# Tuning a minibinder against a Nocardia farcinica C1q domain

The starting design was an 87-residue helical minibinder set against a largely β-strand surface of a C1q domain-containing protein from Nocardia farcinica. All structures here were modeled, so read every effect on binding as a prediction rather than a measurement.

Target sequence: MSDTDPVRQPKNNAEWARRTERRIEQRENPTAQRIGPWVLSASSEGHLIGSHVDGGSAIILRKPASGENDPDAITDSALPSVTATRSAAQSISSSGALVMFDGVAHEIGEWTGGLTTFDTMRVPETGVYDVSATAWFSAGGAYLHAVVLVDGVTRVGGRLYDAQGATTLPVLAMGQLALNAGQAVGLFVVAAGTSRNVGAASVFTTPIPTSLSLSMTSRSE

Starting binder: SHRIERLRRRADRELEKLGRRLAGSPRLSQFVAAAQDLVENLGGHPAGRYIFEQVLEDIARHASPDDAEAIQRVADAADRFFDSFNQ

Computed backbone of the complex, before any changes:
């Protein structure tokens, strides 16, 4: 080791290398950084959090989903949403049943746990959600109901009665709900009078399945 | 439970009386039949009251004002029946 290093520098090359490595590590693994009135940090779940000196904190960017990422893309954190579908016929009576979904048209967030058949989904984040359901019943001539249950409790519902007994009728249930992460959501259907099927509306060139959709409109907390 | 079954029979009886009043309307008769079916099959289900009340609301919307007391007797009997599952 040469003594030619300046007084303001580490005393030898090994000391300089260790000092440089510590500085690089601190820059590469910060626990928090301040940018004016903001403090940026990572949550235990991997999200980027911003905290303001005047109070309040929020997720600035959500941890990306595993898999392919476009490092050149700049995106806001995606709001959770899901559309569960039922295409196969499911027999429904006056005792009712939860729709047993057999498909997922789209899923942002962890709603279904990767299941291919299910009668409930779990809300991945606390927030306000638009909820929309369409239950396609095989025939009229019954009093038809569709209700969205949250933790087994009725939150929104719809009904239809058609005396003509037309083939393939939709029952709609829609609303906006404040939901908490982990709550179970399902679609409960009833055909009062006589049994009917729910499933896909086969009267269309491209059949339209029974569906339950939830889309977050705003985060809370 | 003997209490739950007694309350179910009371709700059924009031629905039968209402059905006889409304027998001149095929649509309202079918609504009453749907309500009877719900009392029989969904009394213990958490959604049962909500679904029943939707049917009763449709009866009230299409019925004559003269039928209001009969509809209210059904509502009261059904309310007691659905409450019996909260005990």
């Amino acid at each position: 080791m040469s003594d030619t290093d300046p007084v303001r520098q580490p005393k030898n090359n090994a000391e300089w290398a260790r000092r440089t490595e510590r500085r690089i590590e601190q820059r590469e693994n910060p626990t928090a950084q301040r940018i004016g009135p903001w403090v940026l940090s990572a949550s235990s779940e991997g999200h980027l959090i911003g905290s303001h000196v005047d109070g309040g904190s929020a997720i600035i960017l959500r941890k990306p989903a595993s898999g392919e990422n476009d490092p050149d893309a700049i995106t806001d954190s995606a709001l959770p949403s899901v559309t569960a579908t039922r295409s196969a016929a499911q027999s429904i009576s006056s005792s009712g049943a939860l729709v047993m979904f057999d498909g997922v048209a789209h899923e942002i967030g962890e709603w279904t746990g990767g299941l291919t058949t299910f009668d409930t989904m779990r809300v991945p984040e606390t927030g306000v959600y638009d909820v929309s359901a369409t239950a396609w019943f095989s025939a009229g001539g019954a009093y038809l109901h569709a209700v969205v249950l949250v933790d087994g409790v009725t939150r929104v519902g719809g009904r239809l009665y058609d005396a003509q007994g037309a083939t393939t009728l939709p029952v709609l249930a829609m609303g906006q709900l404040a939901l908490n992460a982990g709550q179970a959501v399902g679609l409960f259907v009833v055909a009062a009078g006589t049994s009917r099927n729910v499933g896909a509306a086969s009267v269309f060139t491209t059949p339209i399945p029974t569906s339950l959709s939830l889309s977050m409109t705003s985060r809370s907390e | 439970s003997h209490r739950i079954e007694r309350l179910r029979r009371r709700a059924d009886r009031e629905l039968e009386k209402l059905g006889r009043r409304l027998a001149g309307s095929p649509r309202l008769s079918q609504f009453v039949a749907a309500a009877q079916d719900l009392v029989e099959n969904l009394g213990g289900h958490p959604a049962g009251r909500y679904i029943f009340e939707q049917v009763l609301e449709d009866i009230a919307r299409h019925a004559s004002p003269d039928d209001a007391e009969a509809i209210q007797r059904v509502a009261d009997a059904a309310d007691r029946f659905f409450d019996s599952f909260n005990q």

The binder made contact through helix 2, helix 3 and the loop between them. Helix 2 ran from the target's Y161 and Y143 toward its loop residues A192, G193 and S94, while the connecting loop covered target F188 and V190. Helix 3 lay across the strands, with binder Y50 against target V147, T154 and G157, and binder D58 paired with target R159.

## 1. F31→R, Y50→E, V55→I

Our calculations indicated that F31→R, Y50→E and V55→I together strongly disfavored complex formation. The mutant could not be placed reliably, so its contacts are unknown. In the starting design, F31 on helix 2 rested against target Y143 and Y161, while on helix 3, Y50 covered the target's V147 patch and V55 touched its Y143. Putting charges in place of two interface rings plausibly cost nonpolar contact.

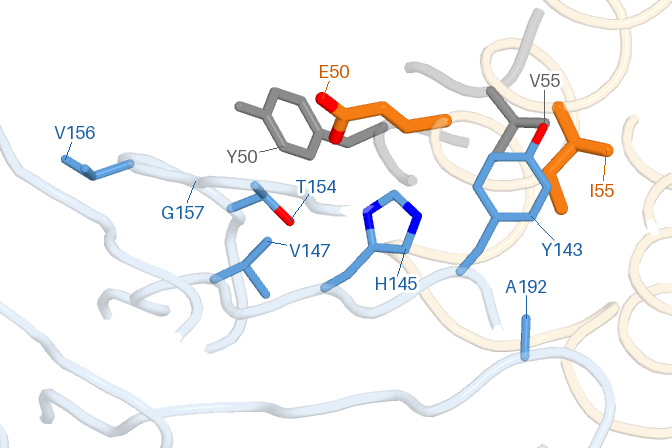
Y50→E and V55→I near target Y143, V147, T154 and G157, with old side chains gray, new ones orange and target residues blue. The close-ups each come from a single predicted structure, whose polar contacts are dashed; the description keeps to bonds found in a majority of the models.

## 2. A34→S, Y50→L, E57→Q

For this binder, A34→S, Y50→L and E57→Q were predicted to hinder binding severely. Again no dependable complex emerged. A34 on helix 2 had offered a methyl group to target Y143, and E57 on helix 3 had only grazed target R159. Serine adds polarity, glutamine removes a charge, and leucine lacks tyrosine's broad, flat face. Any of these could have contributed.

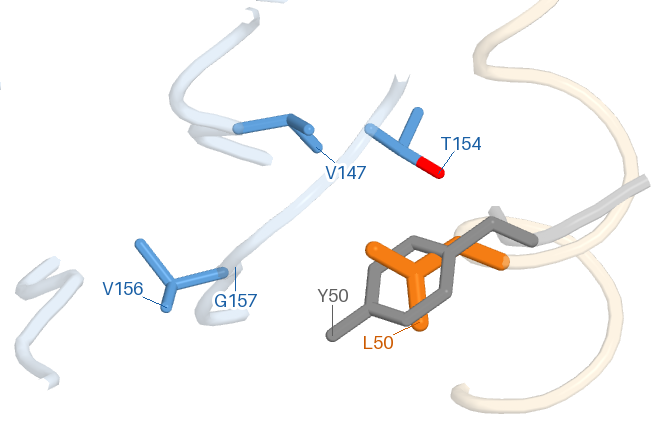
Y50→L beside target V147, T154, V156 and G157.

## 3. F31→H, L38→G, Y50→F

The fit of the F31→H, L38→G, Y50→F mutant was computed to be about equal to that of the starting design, which stayed in place. H31 still met target Y143 and Y161, and F50 still covered target V147, T154 and G157. Glycine at 38 on helix 2 gave up leucine's contact with target A192. Unless opposing effects canceled, other rings can serve at 31 and 50, and neither the Y50 hydroxyl nor the L38 side chain was essential.

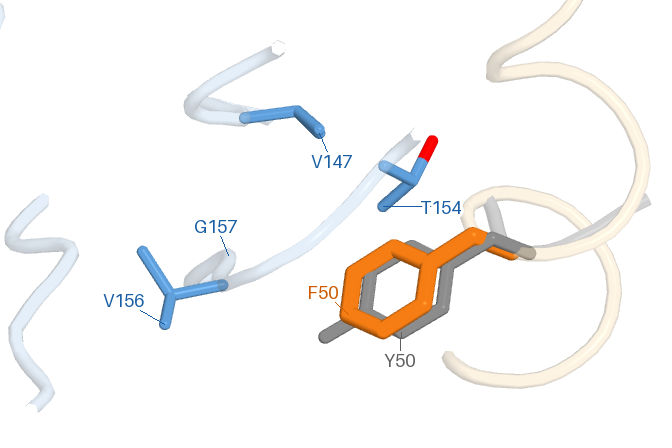
Y50→F with target V147, T154, V156 and G157.

## 4. Q30→F, D37→M, A47→S

The model suggested that Q30→F, D37→M and A47→S left affinity far lower than before. On helix 2, Q30 had hydrogen-bonded to target Y161, and D37 to the backbone of target G193. Neither hydrophobic replacement can reproduce those bonds well. Serine at 47 on helix 3 also put a hydroxyl where alanine had met target F188. With no trustworthy pose, the blame could not be divided.

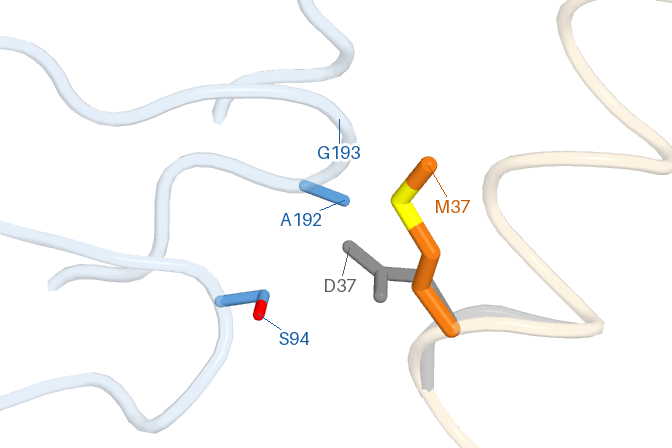
D37→M, overlaid on the earlier design's pose, near target S94, A192 and G193.

## 5. E16→D, I51→V

Introducing E16→D and I51→V raised the predicted affinity, making this mutant the best design so far. Position 16 on helix 1 had no lasting target contact with either residue. On helix 3, I51 had touched target H145 and F188, whereas valine, one carbon smaller, kept only H145.

Elsewhere, binder D37 gained contact with target S94, and binder D58 lost its close packing against target R159 but kept the salt bridge. The smaller side chain may have let the helices settle differently, though the contacts don't clearly explain the gain. Both substitutions were carried forward.

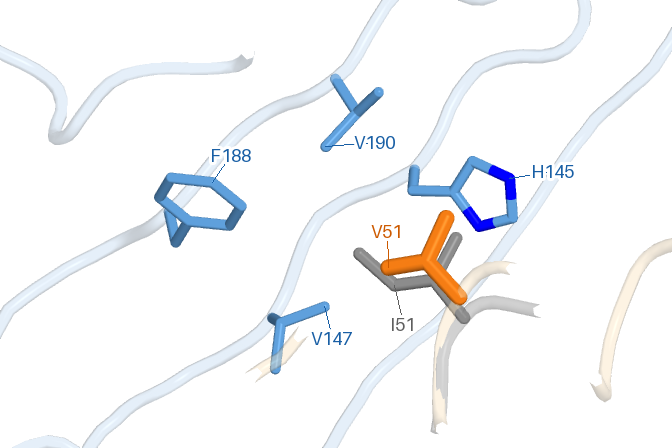
I51→V among target H145, V147, F188 and V190.

## 6. Q30→R, A47→M

With Q30→R and A47→M, the binder was expected to bind much less tightly than the best design so far. Its position on the target became uncertain. Arginine put a long, charged side chain where Q30 had met target Y161. Methionine needs much more room than the alanine beside target F188, so crowding at 47 is one reasonable guess.

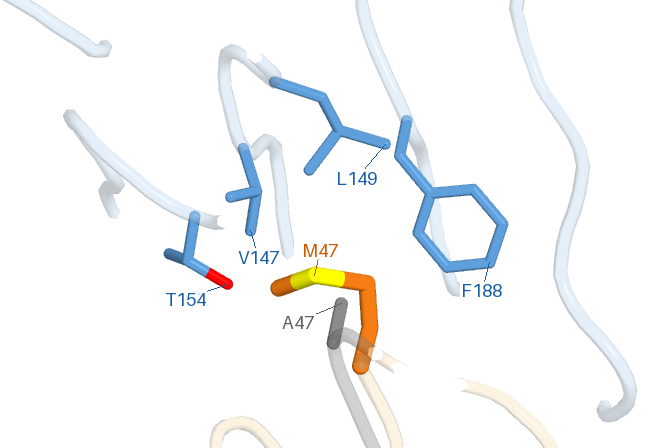
A47→M near target V147, L149, T154 and F188.

## 7. E57→R, D58→M

The calculations had E57→R and D58→M heavily disfavoring the complex. In the best design so far, both of these helix 3 acids formed salt bridges with target R159, and D58 also hydrogen-bonded to target Y143. The substitutions removed both negative charges and added a positive one near that arginine. Electrostatics is the natural suspect, although there was no convincing pose to inspect.

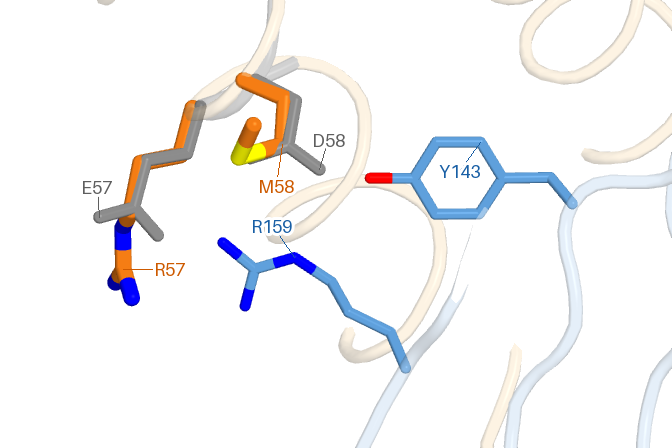
D58→M and E57→R, superimposed on the earlier design's pose, with target Y143 and R159.

## 8. Q30→E, V55→I, D66→E

Together, Q30→E, V55→I and D66→E were predicted to hinder binding. E30 kept the hydrogen bond to target Y161 but no longer lay snugly against it. I55 touched target Y143 as valine had, while binder D58 lost its packing against that ring. Position 66 on helix 4 made no consistent contact before or after. The larger isoleucine may have disturbed the fit around Y143, but it was not tested alone.

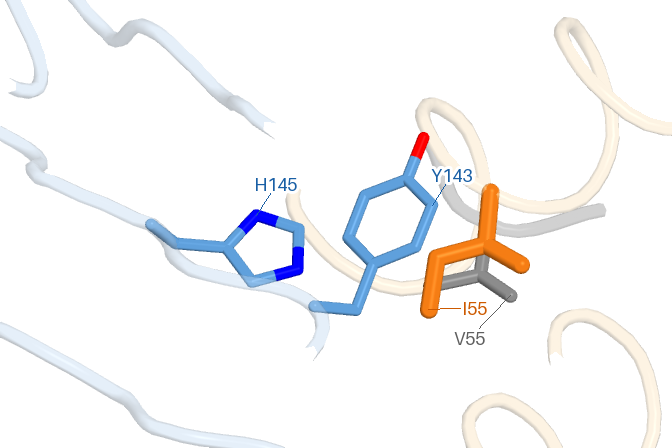
V55→I next to target Y143 and H145.

## 9. F31→I, Y50→Q, Q54→E

With F31→I, Y50→Q and Q54→E, the modeled fit was likely worse than that of the best design so far. No clear binding arrangement was found. Q54 on helix 3 had lain against target H145 and R159, and an acid there might seem a good partner for the arginine. Any such benefit failed to show in a mutant that also lost the rings at 31 and 50.

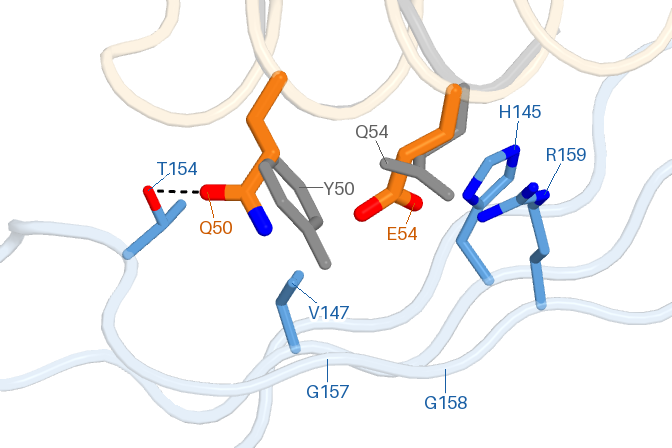
Q54→E and Y50→Q near target H145, V147, T154, G157 and R159.

## 10. Q54→N, E57→R, D58→E

According to the model, Q54→N, E57→R and D58→E left affinity much lower. The mutant had no well-defined pose. All three positions had faced target R159. Keeping an acid at 58 was not enough when that acid was longer, the amide at 54 was shorter and the charge at 57 was reversed. This region may depend on reach as well as charge.

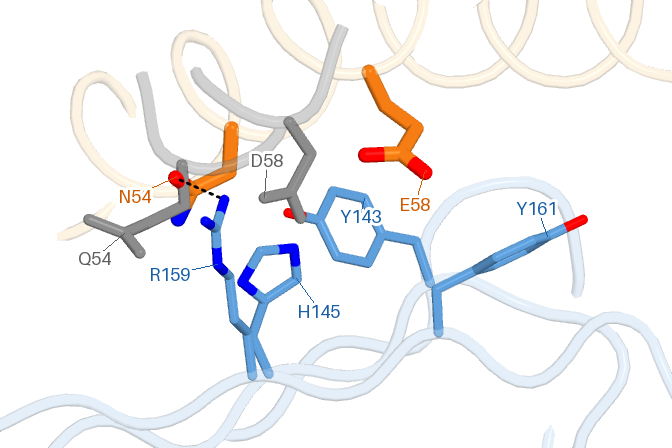
Q54→N and D58→E with target Y143, H145, R159 and Y161.

## 11. Q30→F, A34→V, E57→W

Introducing Q30→F, A34→V and E57→W lowered the computed affinity. The docking was too uncertain to read new contacts. A34 had been nestled against target Y143 and A192, where a branched valine may not fit. Phenylalanine added bulk where Q30 had met target Y161, and tryptophan could not supply E57's salt bridge to target R159.

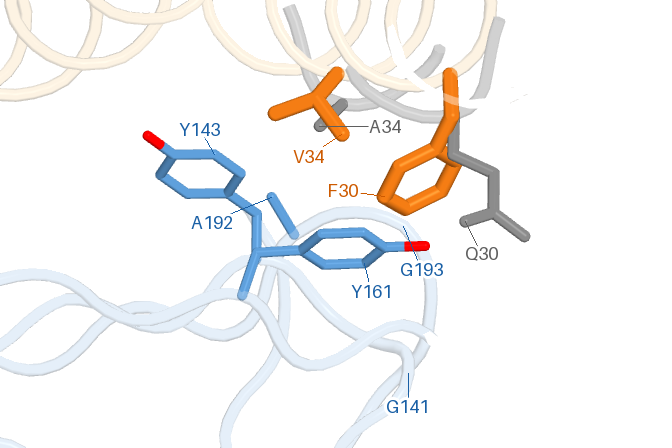
Q30→F and A34→V near target Y143, Y161, A192 and G193.

## 12. F31→L, V51→F

With F31→L and V51→F, binding was expected to be far weaker. The model could not settle on a complex. Leucine removed the ring facing target Y143 and Y161, and phenylalanine put a large ring where valine had met target H145. Since the earlier gain came with a smaller residue at 51, overfilling is plausible, though leucine may share the blame.

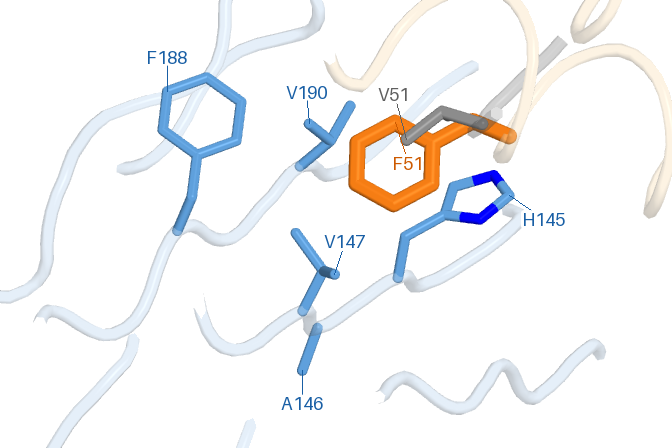
V51→F among target H145, V147, F188 and V190.

## 13. N41→I, L42→I

Our calculations showed N41→I and L42→I working strongly against complex formation. N41 on helix 2 had hydrogen-bonded to target S94, and L42 in the following loop had touched target S95, F188 and V190. Isoleucine has no polar side-chain group, and its branch next to the backbone may suit this turn poorly. No reliable pose was available to check that.

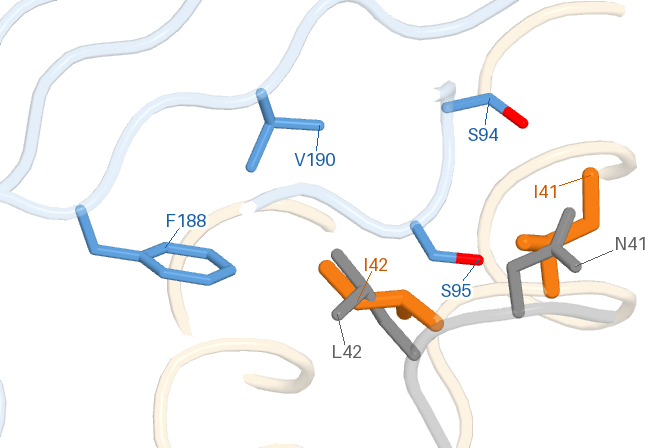
L42→I and N41→I beside target S94, S95, F188 and V190.

## 14. G19→A, Q30→G, L38→H

For this binder, G19→A, Q30→G and L38→H were predicted to help binding greatly, and all three were carried forward as the best design so far. H38 kept leucine's contact with target A192 and added a hydrogen bond to target H145. G30 lost the hydrogen bond to target Y161 and only brushed it, so that bond was evidently dispensable here. Position 19 on helix 1 remained without steady contact, though alanine generally stabilizes helices better than glycine.

The surroundings shifted too. Binder D37 traded packing against target S94 for A192, and binder Q54 gained a backbone hydrogen bond with target Y143. Binder N41 lost its hydrogen bond to target S94, and binder L42 lost target F188. Giving target H145 a polar partner is an appealing explanation, but no mutant isolated it.

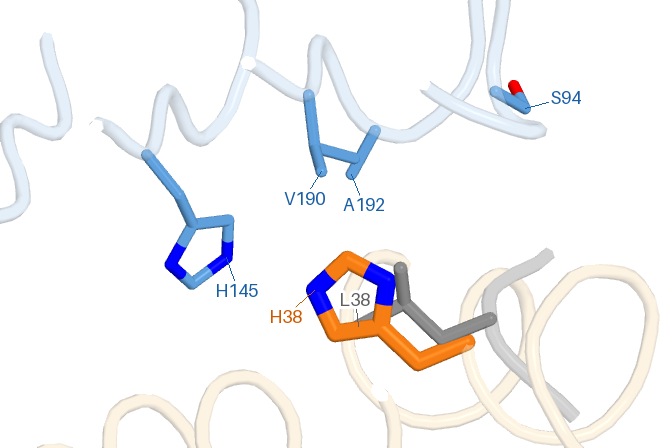
L38→H with target S94, H145, V190 and A192.

## 15. F31→Y, Q54→N, E57→W

The F31→Y, Q54→N, E57→W mutant was predicted to fit the target less well than the best design so far. Y31 preserved the contacts with target Y143 and Y161. The shorter N54 still touched target R159, but lost its contact with target H145 and its hydrogen bonds with H145 and Y143. W57 only skimmed R159, where glutamate had formed a salt bridge. Those polar losses probably account for the decline.

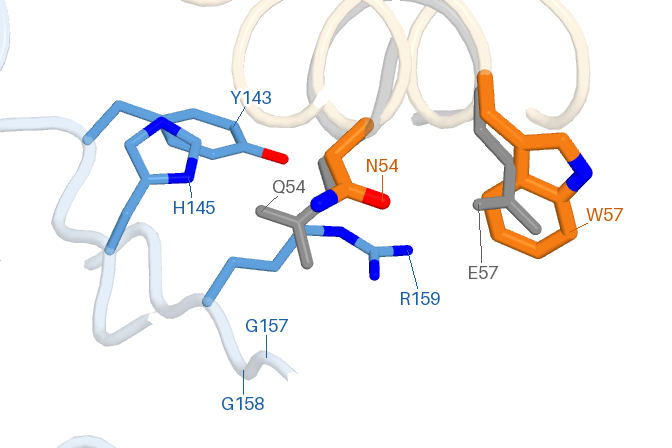
Q54→N and E57→W near target Y143, H145, G157, G158 and R159.

## What the predictions favor

The best design overall was mutant 14, carrying E16→D, G19→A, Q30→G, L38→H and I51→V. It had a confidently modeled interface and was predicted to bind far better than the start.

Final binder: SHRIERLRRRADRELDKLARRLAGSPRLSGFVAAAQDHVENLGGHPAGRYVFEQVLEDIARHASPDDAEAIQRVADAADRFFDSFNQ

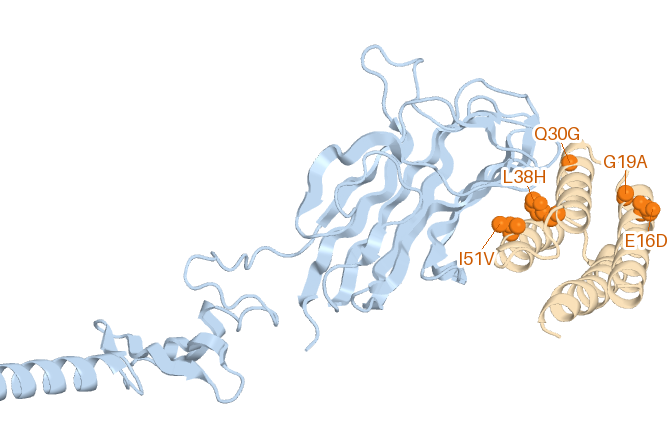
The final complex, with the target pale blue, the binder pale orange and side chains that differ from the start as orange spheres.

Because substitutions came in groups, these preferences are inferences. The predictions favor rings at binder position 31, against target Y143 and Y161, and at 50, over target V147, T154 and G157. Around target H145, they favor histidine at binder 38, a compact valine at 51 and a full-length glutamine at 54. They also favor acids at binder 57 and 58 for target R159, D37 by the target's G193 loop, and alanines at 34 and 47. Binder position 30 needed no side chain in the best design.

The changes to avoid are those seen only in mutants predicted to be weaker: non-aromatic residues at 31 or 50, extra bulk at 34, 47, 51 or 55, a shorter amide at 54, loss of the acids facing target R159, and the isoleucine pair at 41 and 42.